# Substitutions in a minibinder against a PLAT domain-containing protein

The binder covers a surface of loops, strands and short helices on a PLAT domain-containing protein from *Goodfellowiella coeruleoviolacea*. Exposed backbone runs beside a hydrophobic patch, with charged residues at the edges.

Target sequence: MALLGTSQVPAQSVEIATVALTTGTASGASGAQDKVWVRLCSPNLSDCNSPSDAFVLGDLEAGITKTNYLAPLTAAQYDPHWVSIQFERHNWDNWQLAGVRVHTPHGDFCPPAKALPTWFEGDGTTNLPLHACS

Starting binder, 73 residues: QLPAPPPFILTPETISSMPESEFRELQRQIREQFKRRRAGDDDKEEDEANLERFLKRLERAWRKAQAERRRQQ

In silico complex, binder last:
Amino acid sequence: MALLGTSQVPAQSVEIATVALTTGTASGASGAQDKVWVRLCSPNLSDCNSPSDAFVLGDLEAGITKTNYLAPLTAAQYDPHWVSIQFERHNWDNWQLAGVRVHTPHGDFCPPAKALPTWFEGDGTTNLPLHACS
Amino acid sequence: QLPAPPPFILTPETISSMPESEFRELQRQIREQFKRRRAGDDDKEEDEANLERFLKRLERAWRKAQAERRRQQ
């Protein structure tokens, strides 16, 4: 029996999507206690997964890249067309977003270079289009 | 010399349909797989904390789905 005789079947891997956010180096680019949540959307902004767990901006230090896990994606969202980034301000500092890299089982996705850096200066959401990273 | 099986792809539909034994095995596999990936990484404690928060959120979603199925019986 093939199932009974197979001793070399490799373990099945589990793929979980991630996002890497890079904070810019401009003066005032990061602040403690502020929070960021991330969704992926495809094919359009009405079709997003649940928000990620929050990044806390004390972890998003100037010039530093931090990565977190995204909530489960639908099949369409494995080829995400948009990343939706929600900022919640809890102090006086703003946040400069300088980089975004999304990983799904279908590959890595990035916004256009000219879309970044961008500033979050109060509570709000920024949506960036995604393309395969180059 | 068997090819690796395709990766398991995590979606809300697949999670919501899992019986408890399969869900617990999924959690174990995720932890084991990511523990191996973190070996030697300076950020391993932060990644482990992020993974555990993700798994807690996943379990809450799974429990909610199971409760809804029970109500429909």
């Amino acid at each position: 029996m093939a199932l009974l005789g197979t001793s070399q079947v490799p373990a099945q891997s589990v793929e979980i999507a991630t996002v890497a956010l890079t904070t810019g180096t401009a003066s005032g680019a990061s602040g403690a206690q502020d929070k960021v949540w991330v969704r992926l959307c495809s094919p359009n902004l009405s079709d997003c997964n649940s928000p990620s767990d929050a990044f806390v901006l004390g972890d998003l230090e100037a010039g530093i890249t931090k990565t977190n896990y995204l909530a489960p994606l639908t099949a369409a969202q494995y080829d995400p067309h948009w990343v939706s980034i929600q900022f919640e301000r809890h102090n006086w500092d703003n946040w400069q977003l300088a980089g975004v890299r999304v990983h799904t089982p279908h590959g890595d996705f990035c916004p256009p270079a000219k879309a970044l850096p961008t500033w979050f200066e109060g509570d709000g959401t920024t949506n960036l289009p995604l393309h395969a990273c180059s | 010399q068997l090819p690796a099986p395709p990766p398991f792809i995590l979606t809300p539909e697949t999670i919501s349909s899992m019986p408890e034994s399969e869900f617990r095995e999924l959690q174990r596999q995720i932890r084991e797989q990511f523990k191996r990936r973190r070996a030697g990484d300076d950020d391993k404690e932060e990644d482990e904390a992020n993974l555990e928060r993700f798994l807690k959120r996943l379990e809450r979603a799974w429990r909610k789905a199971q409760a809804e199925r029970r109500r429909q019986q």

The binder's N-terminal loop follows target residues V9 to E15, helix 1 touches target P72, and helices 2 and 3 cover target V14, I16 and Y69. All structures and binding effects described here are computed, not measured.

## 1. I30E+E46A

This variant is computed to be strongly unfavorable relative to the starting design, and no reliable binding pose emerges. In helix 2, binder I30 packs against target V14 and I16, a greasy setting poorly suited to glutamate. In helix 3, E46A removes a salt bridge to target K66, though also a like-charge approach to target D59. Either substitution could be responsible.

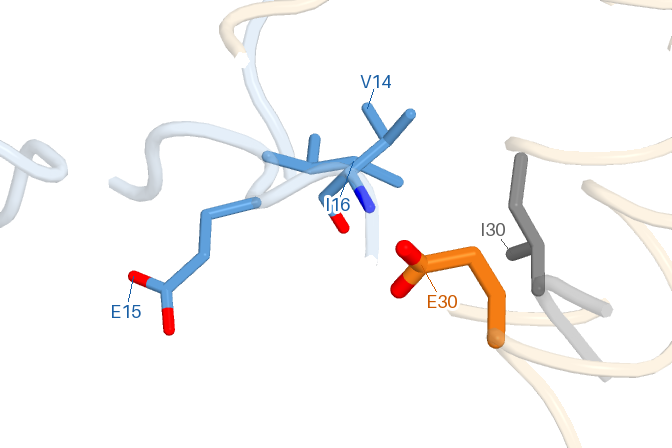
I30E near target V14, E15 and I16, with the old side chain gray, the new one orange and target residues blue. The close-ups each come from a single predicted structure, whose polar contacts are dashed; the text follows the consensus of the predictions, so the two can differ.

## 2. F8I+L51F

The pair is computed to be favorable and becomes the best design so far. Like phenylalanine, binder I8 packs against target Q12 and V14 and pairs its backbone with target S13 and E15. Its β-branched side chain may suit this extended conformation. In helix 3, F51 retains the contact with target Y69. Binder L10 gains packing on target A71 and a backbone hydrogen bond with target L73, while binder F34 loses target I16. This variant alone cannot apportion the benefit.

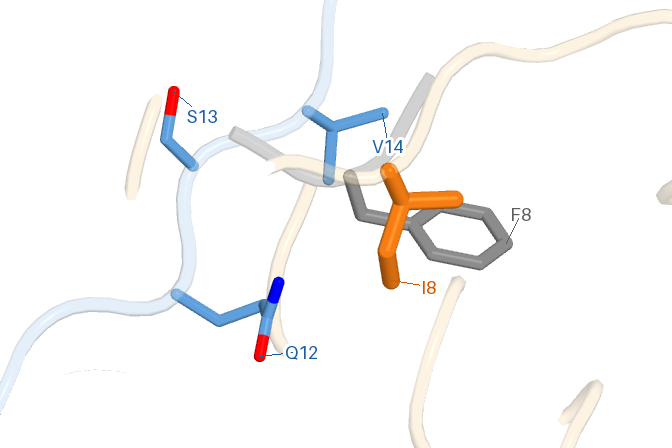
F8I beside target Q12, S13 and V14.

## 3. P6S+Q29I

Together these substitutions are computed to be neutral and are not retained. Binder loop residue 6 hydrogen-bonds to target Q12 through its backbone, which serine does as readily as proline. In helix 2, I29 packs against target Q12 and V14, which glutamine only grazes, but the added contact brings no net benefit.

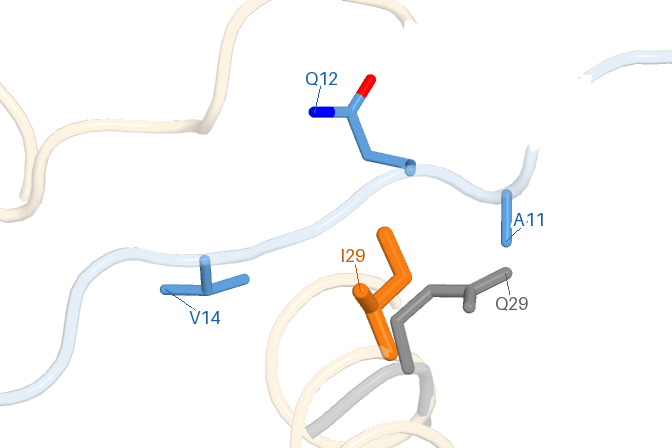
Q29I with target A11, Q12 and V14.

## 4. P5S+L10W

A strongly unfavorable effect is computed for P5S+L10W. Binder S5 only brushes target Q12, where proline packs against it. W10 still reaches target A71 and Y78 but loses leucine's packing on target V14 and its backbone bond with target L73. Binder I8 also loses its backbone bond with target E15. The bulky indole plausibly displaces the loop, although the loss of proline may contribute.

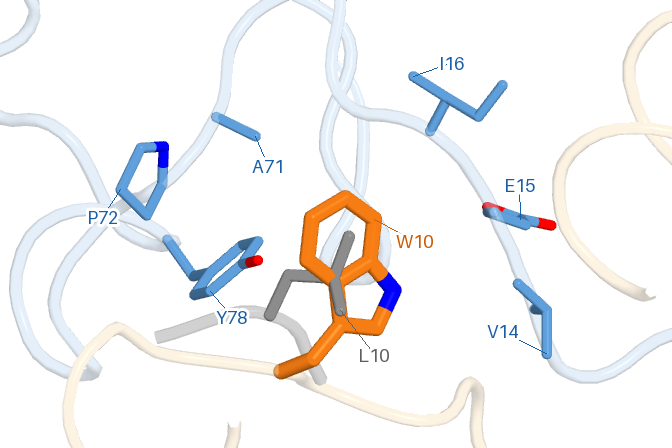
L10W among target V14, E15, I16, A71, P72 and Y78.

## 5. R36H

R36H makes no appreciable computed difference and is set aside. Binder R36, in helix 2, has only glancing contact with target A11 and Q12, and histidine has no persistent contact. The position appears peripheral.

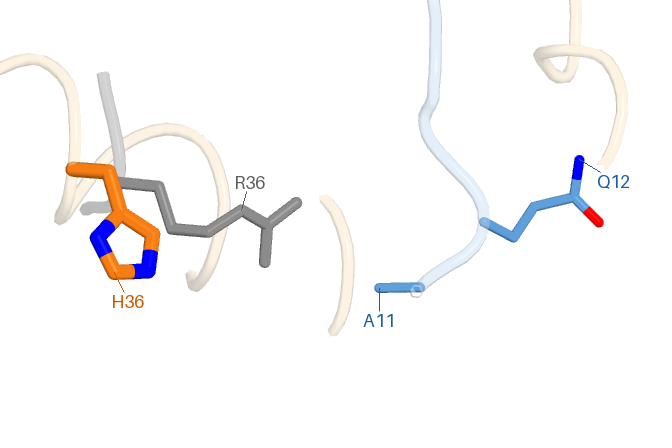
R36H near target A11 and Q12.

## 6. L10D+K64Y

This combination is computed to be highly unfavorable, and the binder adopts a different pose. Binder D10 gives up leucine's contacts with target V14, A71, L73 and Y78, making instead a backbone hydrogen bond to target S50. In helix 3, K64Y removes only a marginal contact with target S52. A charge at a hydrophobic anchor is the likelier cause, though it is not tested alone.

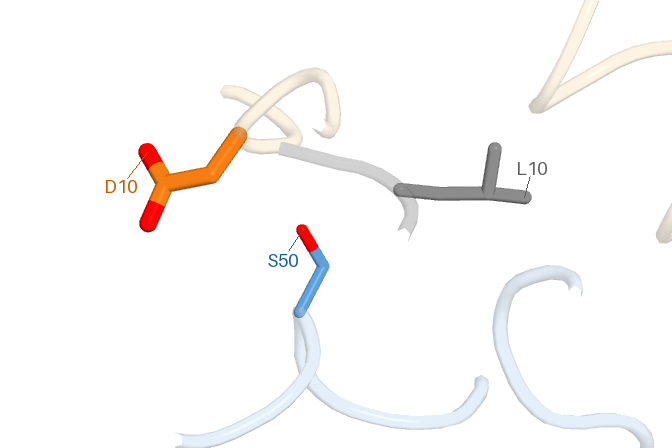
L10D near target S50, with the previous binder superimposed on the new pose.

## 7. I15T

On its own, I15T is computed to be unfavorable. Binder I15, in helix 1, rests on target P72, whereas the smaller, more polar threonine makes no lasting contact. Binder L10 also loses target A71, and binder I30 loses target I16. Despite new contacts elsewhere, this suggests that isoleucine helps seat the neighboring hydrophobic residues.

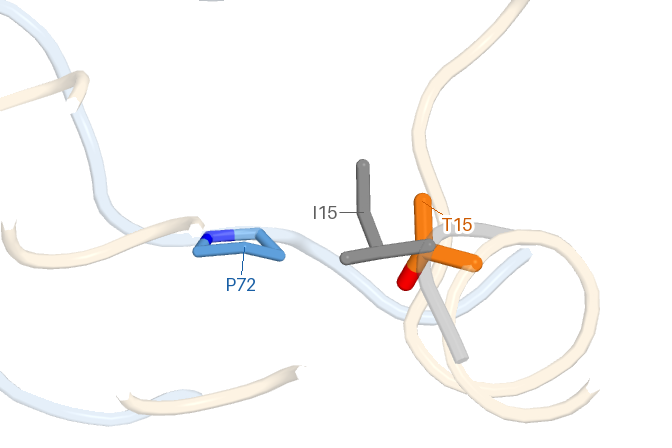
I15T beside target P72.

## 8. Q1P+F51M

The computed effect of Q1P+F51M is unfavorable. Neither residue at the binder's N-terminus engages the target steadily, and M51 still packs against target Y69. However, binder L10 loses its contacts with target A71 and L73, and binder F54 also leaves A71. Flexible methionine may support this arrangement less well than an aromatic ring, but an effect of Q1P cannot be excluded.

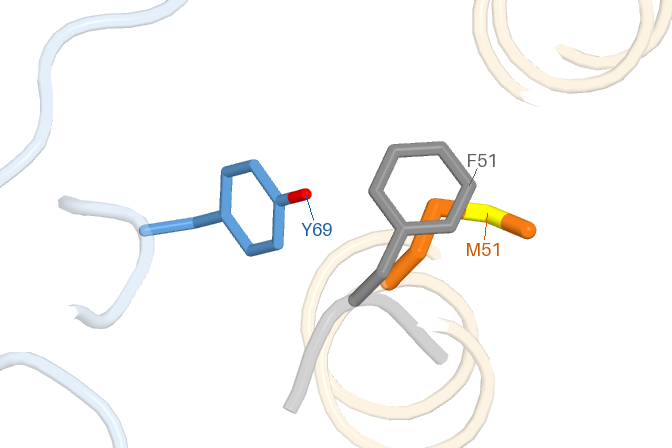
F51M beside target Y69.

## 9. F51L+R60Y

This variant is computed to be about as favorable as the best design so far, which stays in place. Restoring binder L51 preserves packing on target Y69. In helix 3, Y60 loses arginine's faint contact with target S52. Binder L10 and F54 again lose target A71, while binder F34 regains target I16 and N50 regains target Y69, perhaps in compensation.

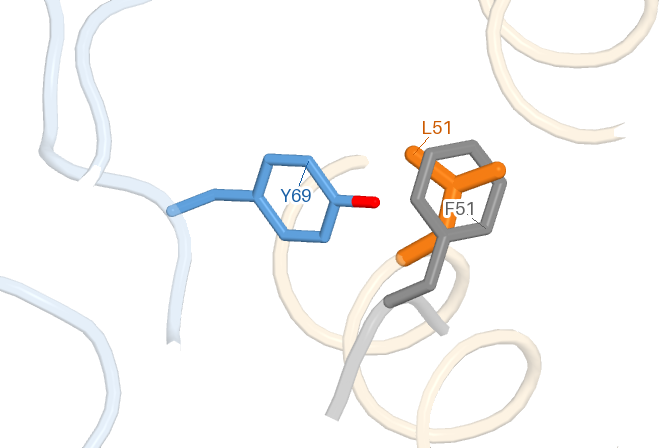
F51L beside target Y69.

## 10. P7Y

Tyrosine at binder position 7 is computed to be unfavorable. It keeps proline's packing on target E15 and also reaches target P105, but the preceding loop shifts. Binder P5 loses target Q12, and binder P6 exchanges its hydrogen bond to Q12 for one with the backbone of target S13. Proline's conformational restraint may matter more than extra contact area.

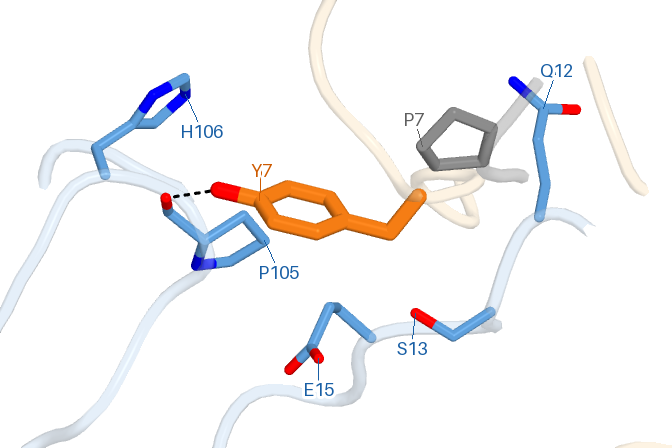
P7Y with target Q12, S13, E15, P105 and H106.

## 11. Q1D

The computed result for Q1D is essentially unchanged, and it is not kept. Neither side chain holds a contact with the target, consistent with an exposed terminus that tolerates negative charge.

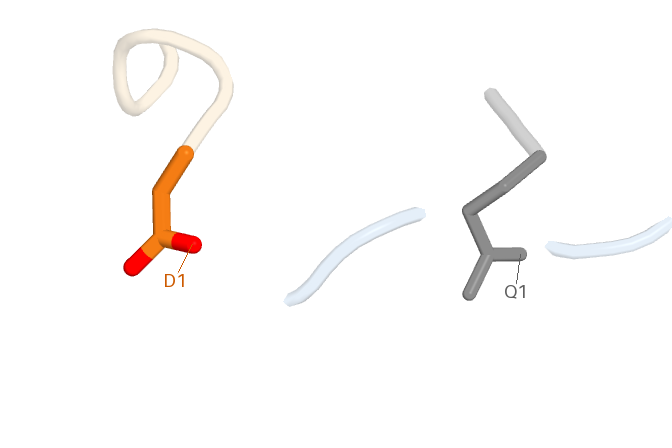
Q1D, with the previous binder superimposed on the new pose and no target residue near enough to draw.

## 12. P7L

P7L is computed to be unfavorable. Leucine maintains packing on target E15, yet binder P6 again switches its hydrogen bond from target Q12 to S13. The same shift with aromatic and aliphatic replacements supports the inference that proline sets the loop's shape.

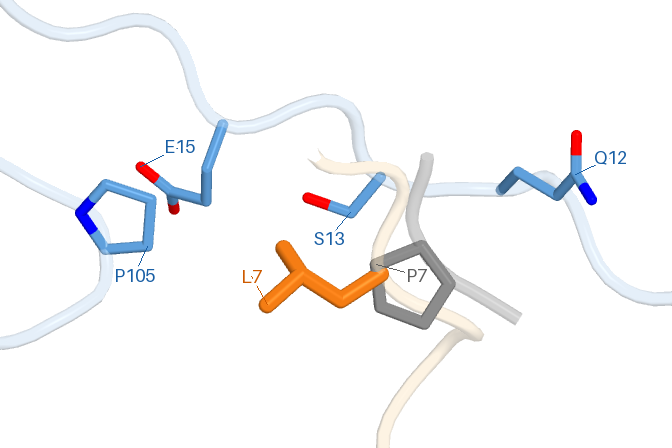
P7L with target Q12, S13, E15 and P105.

## 13. F54V

For F54V, the computed effect is severely unfavorable, leaving no dependable model of the complex. Binder F54 extends from helix 3 across target I16, Y69 and A71. Valine is also hydrophobic but probably too short to fill this space, and it is less suited to a helix.

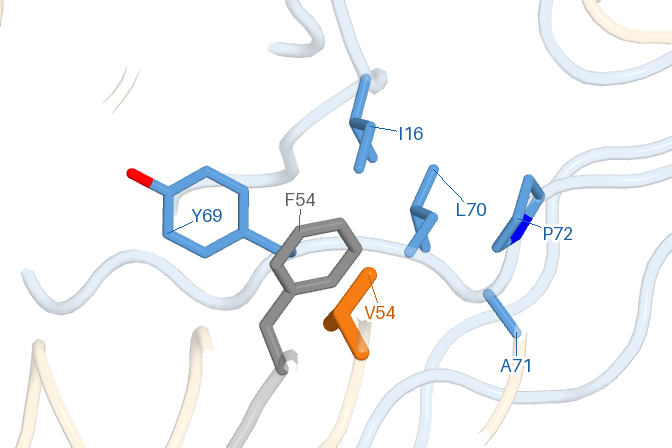
F54V among target I16, Y69, L70, A71 and P72.

## 14. R60Y

Alone, R60Y is computed to be neutral and is not carried forward. Binder R60 only skims target S52, and tyrosine finds no stable partner. Read with variant 9, this implies that leucine and phenylalanine serve comparably at binder position 51, pointing to F8I as the likelier source of the gain in variant 2.

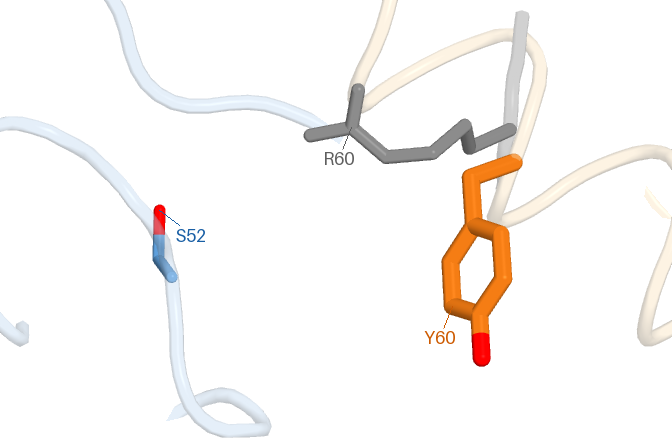
R60Y near target S52.

## 15. L26A

L26A is computed to be favorable and joins F8I+L51F in the best design so far. Alanine, in helix 2, still packs against target V14. Binder L10 gains a backbone hydrogen bond with target E15 and packing on target I16, while binder Q33 and E46 lose packing on target V14 and K66, respectively. The smaller side chain may relieve crowding and let the loop settle closer.

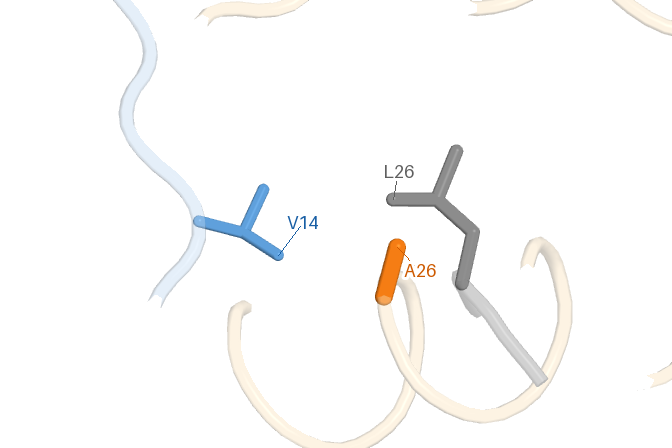
L26A beside target V14.

## 16. P6D+Q29I

Against the updated design, this pair is computed to be unfavorable. Binder D6 keeps the backbone hydrogen bond to target Q12. Binder Q29 now hydrogen-bonds to the backbone of target Q12 and V14, which isoleucine's side chain cannot do despite packing there. Binder L10 loses its bond with target E15, and binder A26 loses target V14. Q29's polar role could explain the contrast with variant 3, but the aspartate may also contribute.

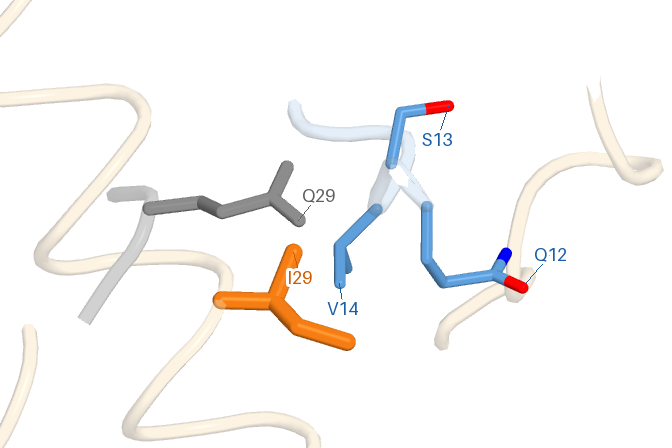
Q29I with target Q12, S13 and V14.

## Final design and target preferences

The best design overall is variant 15, carrying F8I+L26A+L51F. It is computed to be much more favorable than the start, with a confidently predicted interface.

Final sequence: QLPAPPPIILTPETISSMPESEFREAQRQIREQFKRRRAGDDDKEEDEANFERFLKRLERAWRKAQAERRRQQ

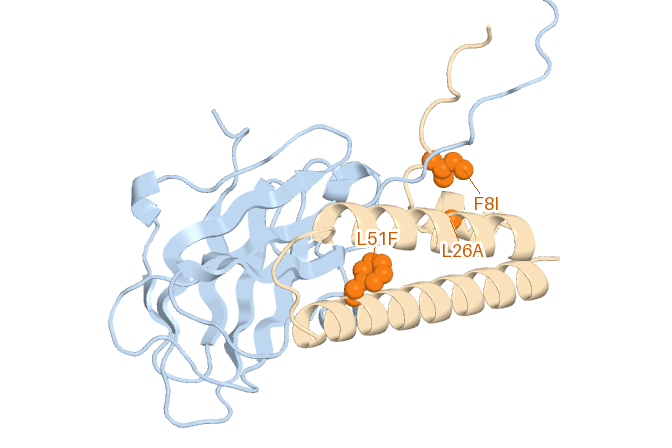
The final complex, with the target pale blue, the binder pale orange and side chains that differ from the start as orange spheres.

The predictions favor an extended binder loop that pairs with the backbone of target S13, E15 and L73, with proline at position 7, isoleucine at 8 and leucine at 10. Hydrophobic coverage comes from binder F54 over target I16 and Y69 to A71, I15 on target P72, and I30 on target V14 and I16. Binder position 26 favors small alanine over leucine, while 51 accepts leucine or phenylalanine against target Y69. At the margins, binder Q29 bonds to target backbone and E46 pairs with target K66, although neither is tested alone. Binder positions 1, 36 and 60 tolerate the single substitutions tried.

The predictions argue against replacing binder P7 or shrinking I15 or F54. Less certainly, because the evidence comes from paired substitutions, they also disfavor bulk at position 10 and negative charge at 10 or 30.